# Side-chain replacements in an antibody Fv directed at an HTH-like domain

The target is an HTH-like (helix-turn-helix-like) domain-containing protein from Actinomycetes, possibly a single domain of it. The site is largely helical and rich in charged side chains.

Target sequence: MCRLLGVPRSSYYSWRRWVATETATKARRRELGTHVDRVFTEGRGTYGCRRVAAQLNREGHACSVELVADLMRELGLRAIPLS

Starting Fv: VH: DVQLQESGPSLVKPSQTLSLTCSVTGDIRSGLTLSWIRKFPGNRLEYMGFVDSDGDASYNPSLKSRISITRDTSKNQYYLDLNSVTTEDTATYYCANILRAYWGQGTLVTVSA VL: DIVLTQSPATLSVTPGNSVSLSCRASQSIESFLHWYQQKSHESPRLLIKYASILLSGIPSRFSGSGSGTDFTLSINSVETEDFGMYFCQQALERAYTFGGGTKLEIK

This is the structural model for those sequences.
Amino acid sequence: MCRLLGVPRSSYYSWRRWVATETATKARRRELGTHVDRVFTEGRGTYGCRRVAAQLNREGHACSVELVADLMRELGLRAIPLS
Amino acid sequence: DVQLQESGPSLVKPSQTLSLTCSVTGDIRSGLTLSWIRKFPGNRLEYMGFVDSDGDASYNPSLKSRISITRDTSKNQYYLDLNSVTTEDTATYYCANILRAYWGQGTLVTVSA
Amino acid sequence: DIVLTQSPATLSVTPGNSVSLSCRASQSIESFLHWYQQKSHESPRLLIKYASILLSGIPSRFSGSGSGTDFTLSINSVETEDFGMYFCQQALERAYTFGGGTKLEIK
Repeated sequence: MCRLLGVPRSSYYSWRRWVATETATKARRRELGTHVDRVFTEGRGTYGCRRVAAQLNREGHACSVELVADLMRELGLRAIPLS
Repeated sequence: DVQLQESGPSLVKPSQTLSLTCSVTGDIRSGLTLSWIRKFPGNRLEYMGFVDSDGDASYNPSLKSRISITRDTSKNQYYLDLNSVTTEDTATYYCANILRAYWGQGTLVTVSA
Repeated sequence: DIVLTQSPATLSVTPGNSVSLSCRASQSIESFLHWYQQKSHESPRLLIKYASILLSGIPSRFSGSGSGTDFTLSINSVETEDFGMYFCQQALERAYTFGGGTKLEIK
């Protein structure tokens, strides 16, 4: 309840929906992080974020290269340069 | 490289709160999802829960009313509190990042009168 | 909860022989299965991620196979340093769960 009393009914329902959407977005992000780690592991640590994102999109996991790059930083995944 | 080290008392009396600290050192760029796992006598492993990089925790339902996992980002420390312990909580306790396979050495906590 | 059942509970083997350890899941976990080794007084050591991907630094005599509900860890030509506990872990759903373990011991 952002204000004690007088929260408009439309604002209250919008606020509740926003909170629920944020929670689902966080769960989706966590799930995607697991798939990022899997694809990175399958690539033996040589895939950069562009290649990881491309593979995930082929598998039907919709994601941007920027999101994958963020997830890789959070997970500490650094691509080993190809010789 | 990331290093994890558990610390805390090795002996706790029944009905007390078991409190452990995980100290994290090394290359932690954006924070760490930190999990607690315990190994009972007889080698059974139980996943207890985690706290993520946003500070949000999630717990094994079998422990939900008794467990708290928190962190202090300024100290790179993570905490396990387990309330109302019994002798069944005697175990070796590990902190870990499961996804990256970083594990502490483990600390044995005995719950005994 | 996803239950992992490991068998056998104990496996006695003469060094040089090959063995296979089983892990079965109560429902499909696709390939989200990891294998750990734990020797006495040590923390768990990750051997294999995602059912079949051997980690760097793990001897090539270790291998993993399976998907869905039925998974196998194989050790070709067991060496004396391989004796200890082996655990499988599902990585599909939080809260993650572990198998009951297989003890590999000298025959």

Numbering runs sequentially along each chain and follows no antibody scheme. Binder residues are marked heavy or light, and unmarked residues belong to the target. Each variant is compared with the parent sequence, the best design up to that point. All structures are computed, and every binding outcome is a prediction from a modelled interface, not a measurement.

## 1. CDR-H2, CDR-H3 and the CDR-L2 region

If we introduce heavy D54P/L99V and light K49R/L54A, predicted binding becomes much looser. In the parent, heavy Asp54 and light Lys49 form salt bridges with Lys26 and Asp37, heavy Leu99 rests against Asp37 and Leu75, and the light Leu54 backbone hydrogen-bonds to Arg44. The variant has no reliable pose, although proline plainly cannot supply the aspartate's charge.

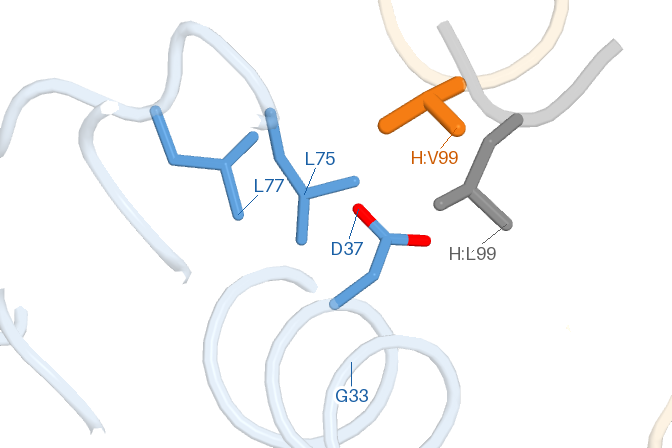
Heavy L99V near Asp37 and Leu75, with the old side chain gray, the new one orange and target residues blue. Only one of the repeated predictions is pictured each time, with dashes for its possible hydrogen bonds; the discussion ignores those that don't recur across predictions.

## 2. Heavy position 56

Grafting heavy D56Q onto the parent sequence loosens its predicted grip. In CDR-H2, heavy Asp56 both lies against Lys26 and forms a salt bridge with it. Neutral glutamine keeps only the packing, which suggests that the charge matters.

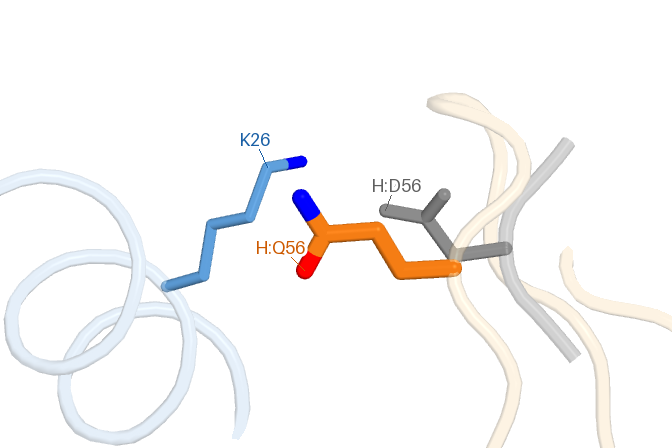
Heavy D56Q beside Lys26.

## 3. CDR-H2, CDR-L1 and CDR-L2

The predicted effect of heavy D54I/D56P and light S31K/Y50Q is strongly negative. Two carboxylates facing Lys26 disappear, as does light Tyr50, which lies across Asp37, Arg38 and Thr41 and hydrogen-bonds to the first two. Light Ser31 only grazes Arg38. With no dependable pose, these losses cannot be weighed separately.

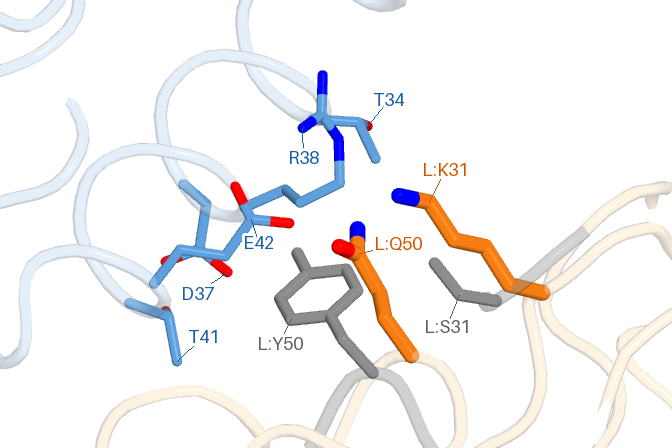
Light S31K/Y50Q laid onto the parent's pose near Asp37, Arg38 and Thr41.

## 4. CDR-H1 and CDR-L3

Heavy G31F/L32G with light E93S appears to help predicted binding. None of the original residues touches the target steadily, and afterwards only heavy Phe31 brushes Glu74. The contacts do not explain the gain. All three replacements enter the parent sequence.

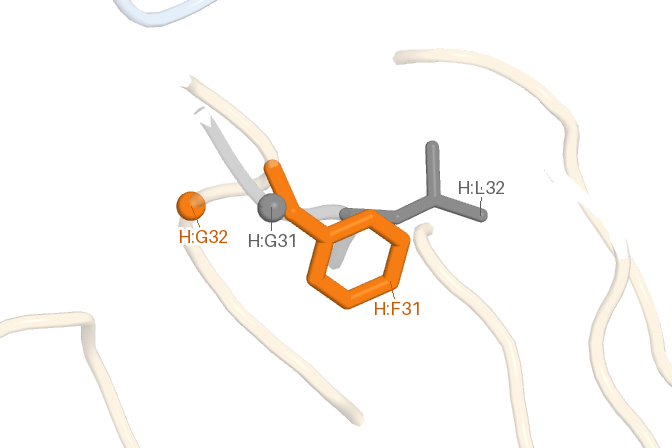
Heavy G31F/L32G, with no target residue close enough to be drawn.

## 5. Three charged positions

Introducing heavy D54E and light K49T/R94F gives much looser predicted binding. Heavy Glu54 loses the bridge to Lys26 and sits near the like-charged Glu74. Light Thr49 gives up the bridge to Asp37 and scarcely reaches Thr41, while light Phe94 only skims Arg30. Heavy Asp52 also loses Lys26, so disrupted charge pairing is a plausible cause.

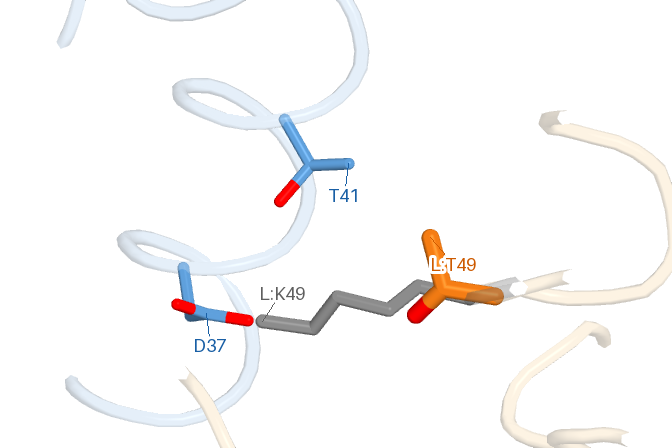
Light K49T beside Asp37 and Thr41.

## 6. Light position 50

Placing light Y50D on the parent sequence greatly weakens its predicted grip, and no credible pose remains. Besides its packing, light Tyr50 hydrogen-bonds to Asp37 and the backbones of Thr34 and Arg38. Aspartate probably covers too little of this helix, and it would bring negative charge close to Asp37.

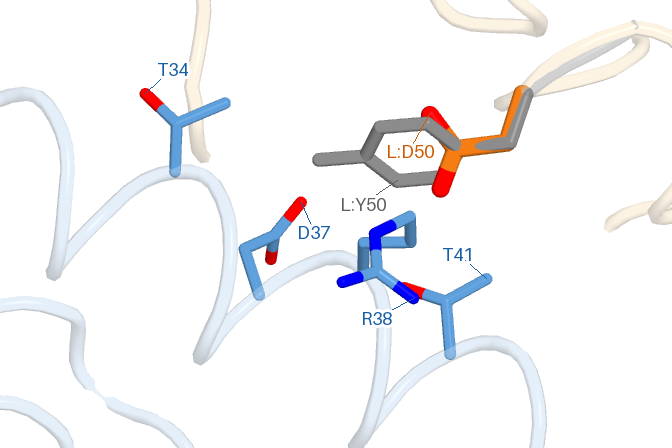
Light Y50D laid onto the parent's pose near Thr34, Asp37, Arg38 and Thr41.

## 7. CDR-H2, CDR-H3 and CDR-L2

The computed effect of heavy D54I/R100S and light I53T is strongly negative. In the parent, heavy Asp54 pairs with Lys26, heavy Arg100 leans on Leu75 and hydrogen-bonds to its backbone, and light Ile53 covers Thr41 and Glu42. Isoleucine lacks the charge and serine the reach, but the uncertain pose prevents singling out a cause.

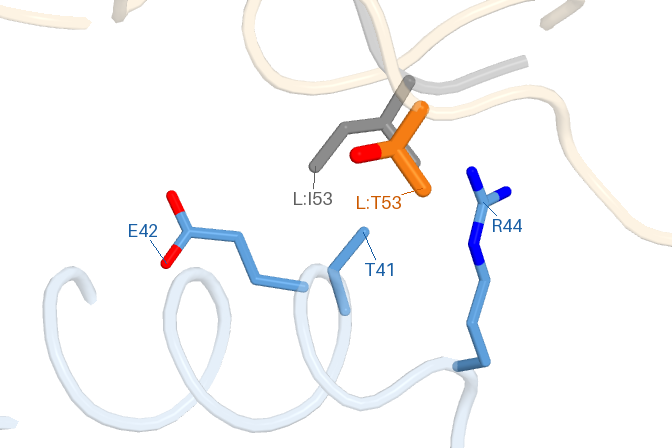
Light I53T beside Thr41, Glu42 and Arg44.

## 8. CDR-H3 and the CDR-L2 region

Heavy L99F with light K49L/I53P seems to hurt predicted binding severely, leaving no reliable pose. Light Leu49 cannot form the salt bridge to Asp37. Proline may distort the loop that meets Thr41 and Glu42, and heavy Phe99 may crowd Leu75.

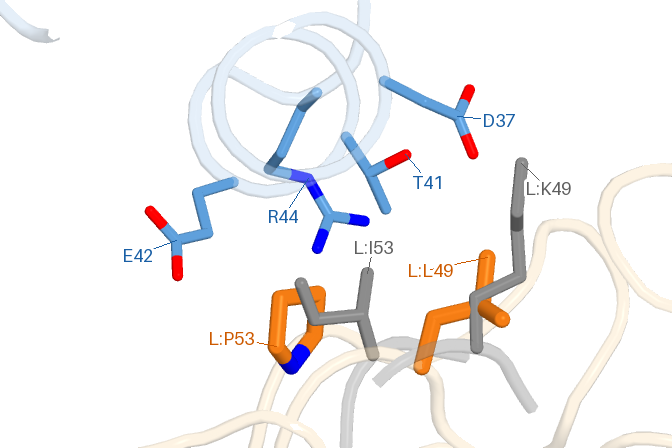
Light K49L/I53P near Asp37, Thr41, Glu42 and Arg44.

## 9. CDR-H1 and CDR-L2

If we introduce heavy S30T and light Y50W/I53L, binding is expected to be far looser. Heavy Ser30 had hydrogen-bonded to the Arg73 backbone and touched Glu74, and light Ile53 had covered Thr41 and Glu42. No convincing pose emerges. Tryptophan is aromatic but lacks the hydroxyl of light Tyr50, so a ring alone may not suffice.

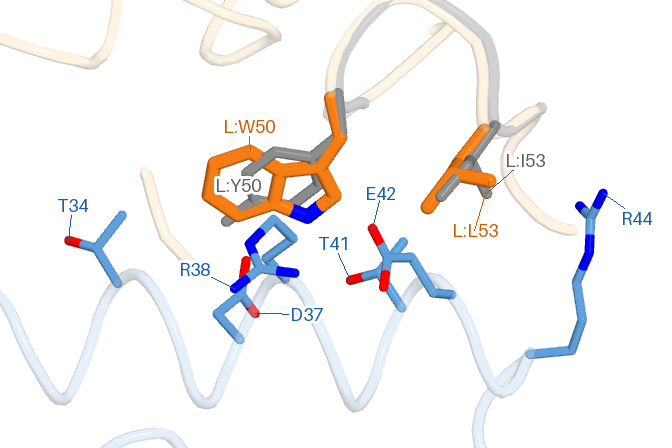
Light Y50W/I53L laid onto the parent's pose near Asp37, Arg38, Thr41 and Glu42.

## 10. Light position 53

Grafting light I53V onto the parent sequence leaves its predicted grip essentially unchanged. Valine retains Thr41 and Glu42 and adds Arg44, perhaps offsetting the lost hydrogen bonds from light Tyr50 to Thr34 and light Leu54 to Arg44. The parent keeps isoleucine.

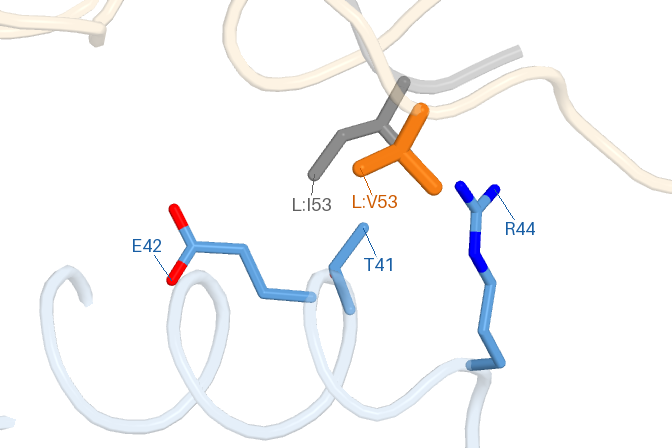
Light I53V beside Thr41, Glu42 and Arg44.

## 11. CDR-H1 and two CDR-L2 positions

The predicted effect of heavy F31K and light Y50Q/L54Q is strongly negative, with no trustworthy pose. Heavy Phe31 only brushes Glu74, and light Leu54 binds Arg44 through its backbone. The likeliest cause is therefore the loss of light Tyr50, whose ring glutamine cannot imitate.

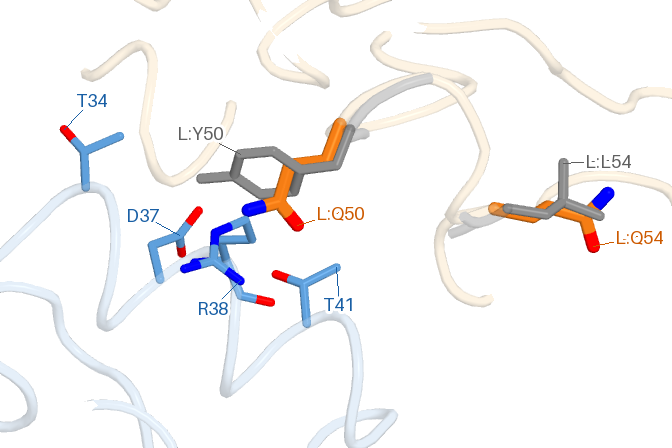
Light Y50Q/L54Q laid onto the parent's pose near Thr34, Asp37, Arg38 and Thr41.

## 12. CDR-H1, CDR-H2 and CDR-L2

Heavy S30N/D56G with light L54F appears to hurt predicted binding. Heavy Asn30 touches Arg73 but loses serine's hydrogen bond and its contact with Glu74. Heavy Gly56 abandons Lys26 and only skims Arg30, whereas light Phe54 keeps the backbone bond to Arg44. Heavy Asp52 also loses Lys26 and CDR-H3 loses contacts with Leu75, suggesting a general loosening of the heavy chain.

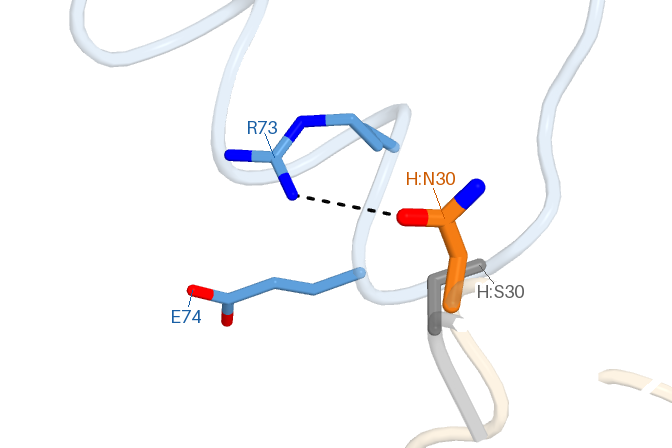
Heavy S30N beside Arg73 and Glu74.

## 13. CDR-H2 and light position 50

Introducing heavy D52S/D54E and light Y50L gives far looser predicted binding and no dependable pose. Serine cannot reproduce the salt bridges from heavy Asp52 to Lys26 and Arg30, and glutamate lengthens another partner of Lys26. Leucine offers none of the side-chain hydrogen bonding of light Tyr50. Any of these may contribute.

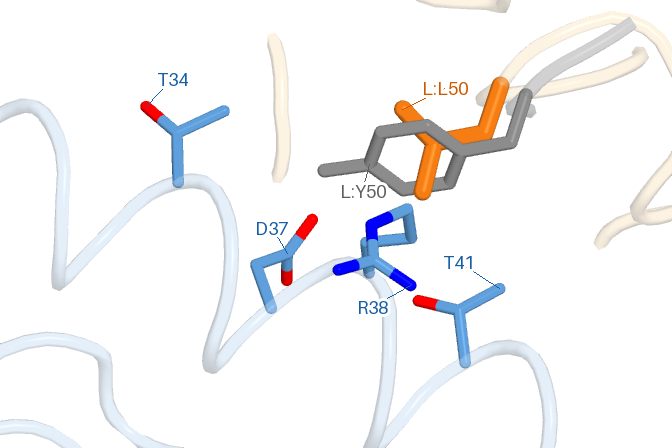
Light Y50L laid onto the parent's pose near Thr34, Asp37, Arg38 and Thr41.

## 14. Light position 32

Placing light F32Y on the parent sequence improves its predicted grip. This CDR-L1 ring still lies against Thr34, His35 and Arg38, and the tyrosine now hydrogen-bonds to the last two. The added hydroxyl apparently outweighs the lost packing of heavy Arg100 on Leu75 and the lost bond from light Tyr50 to Thr34. The replacement is carried forward.

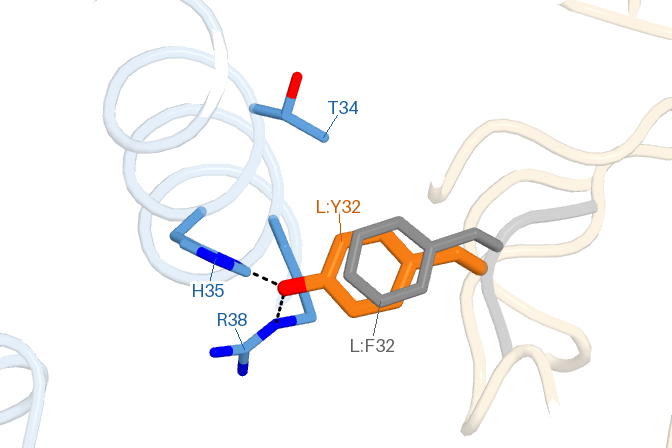
Light F32Y beside Thr34, His35 and Arg38.

## 15. CDR-L2 and CDR-L3

The computed effect of light L55M/A91L/L92K/R94Q is positive. Light Arg94 had only grazed the like-charged Arg30, whereas glutamine settles against Ala27 and Arg30 and hydrogen-bonds to the Ala27 backbone. Light Met55 brushes Thr41, light Leu91 touches Thr34 as faintly as alanine did, and light Lys92 makes no steady contact.

Elsewhere, the two contacts lost in the previous variant return, and heavy Ser30 meets Glu74, while heavy Leu99 leaves Asp37. Glutamine is a plausible source of the gain but is not tested alone. All four replacements join the parent sequence.

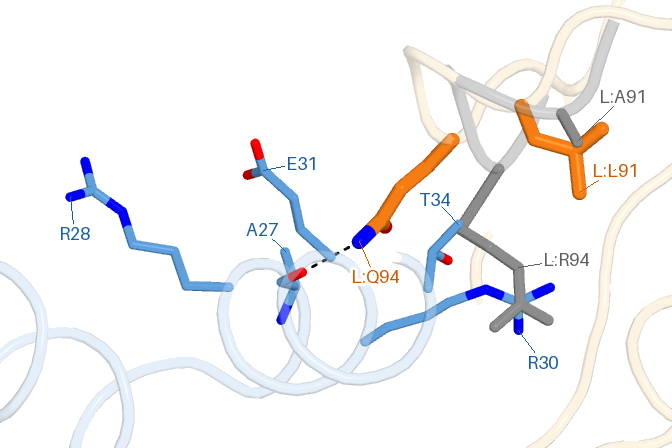
Light A91L/R94Q near Ala27, Arg30, Glu31 and Thr34.

## 16. CDR-H1, CDR-H3, CDR-L1 and CDR-L3

Heavy S30T/R100Y with light Y32W/Y96F seems to damage predicted binding badly, and no reliable pose is found. The light replacements remove the hydroxyls of light Tyr32, which hydrogen-bonds to His35 and Arg38, and light Tyr96, which bonds to Arg30. The heavy replacements alter residues touching Glu74 and Leu75, so the cause remains unresolved.

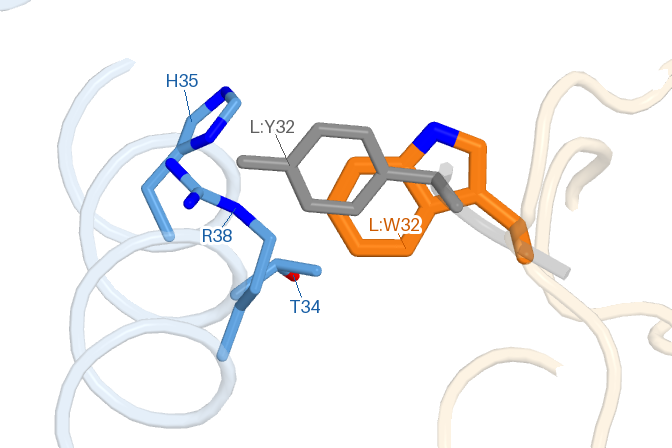
Light Y32W beside Thr34, His35 and Arg38.

## 17. Light position 31

If we introduce light S31K, predicted binding holds steady. Serine only grazes Arg38 and lysine makes no lasting contact, so little is exchanged. This suggests that the other replacements drove the loss in variant 3. The parent keeps serine.

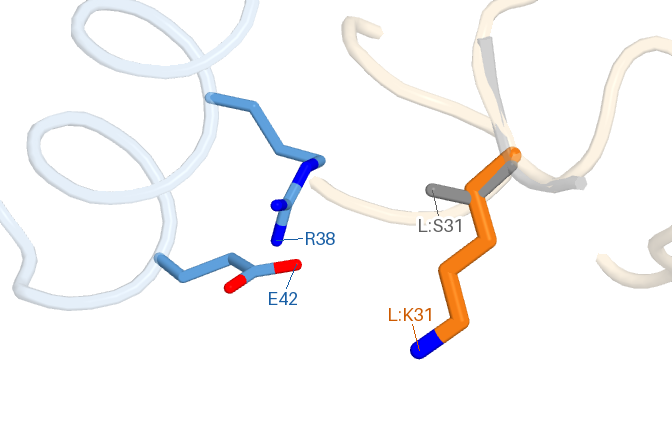
Light S31K near Arg38 and Glu42.

## 18. Heavy positions 33 and 58, light position 53

Grafting heavy T33L/S58V and light I53T onto the parent sequence leaves its predicted grip about the same. Heavy Leu33 turns a faint contact with Arg30 into packing, and heavy Val58 newly brushes it. Light Thr53 keeps Thr41 but loses Glu42, while heavy Leu99 leaves Leu75 and light Tyr50 loses its bond to Thr34. Gains and losses may cancel, and nothing is carried forward.

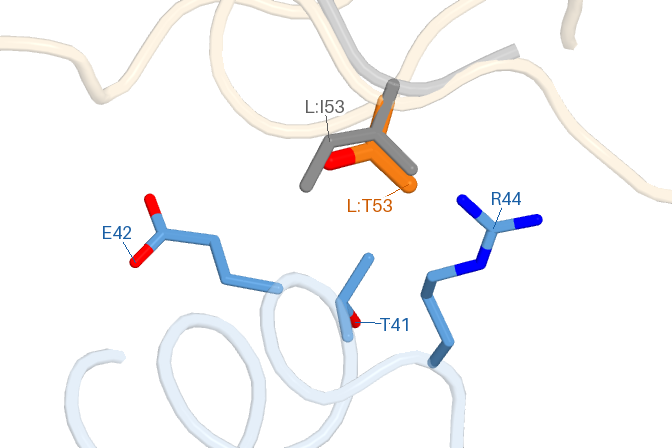
Light I53T beside Thr41, Glu42 and Arg44.

## The resulting design and the preferences of the site

Variant 15 is the best design overall, carrying heavy G31F/L32G and light F32Y/L55M/A91L/L92K/E93S/R94Q. Its modelled interface is confident, and its predicted binding is far better than that of the starting Fv.

Final Fv: VH: DVQLQESGPSLVKPSQTLSLTCSVTGDIRSFGTLSWIRKFPGNRLEYMGFVDSDGDASYNPSLKSRISITRDTSKNQYYLDLNSVTTEDTATYYCANILRAYWGQGTLVTVSA VL: DIVLTQSPATLSVTPGNSVSLSCRASQSIESYLHWYQQKSHESPRLLIKYASILMSGIPSRFSGSGSGTDFTLSINSVETEDFGMYFCQQLKSQAYTFGGGTKLEIK

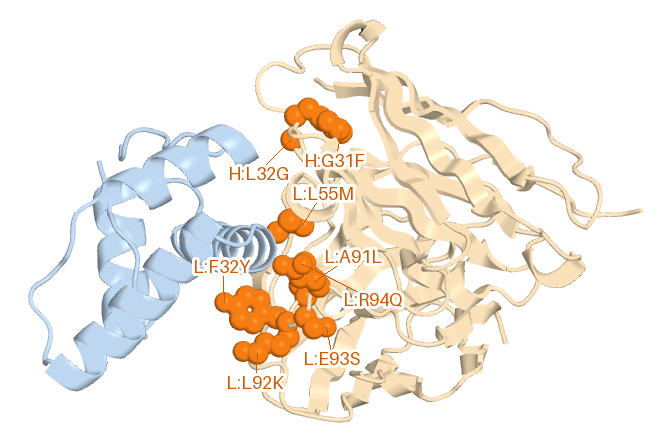
The final complex, with the target pale blue, the binder pale orange and side chains that differ from the start as orange spheres.

The predictions favor tyrosines along the helix from Arg30 to Thr41, where rings can pack and hydroxyls can hydrogen-bond. Single replacements support this at light 32 and 50, and contacts suggest it at light 96. They also favor complementary charge, with aspartates at heavy 52, 54 and 56 around Lys26 and lysine at light 49 opposite Asp37, although only heavy 56 is tested alone.

The best model places a neutral, polar glutamine at light 94 beside Ala27 and Arg30, a small serine at heavy 30 against Glu74, and heavy Leu99 and Arg100 against Leu75. Light 31 tolerates lysine, and light 53 accepts valine and possibly threonine. The predictions argue against removing the tyrosines or their hydroxyls, neutralizing or lengthening the aspartates around Lys26, and giving up the positive charge that faces Asp37.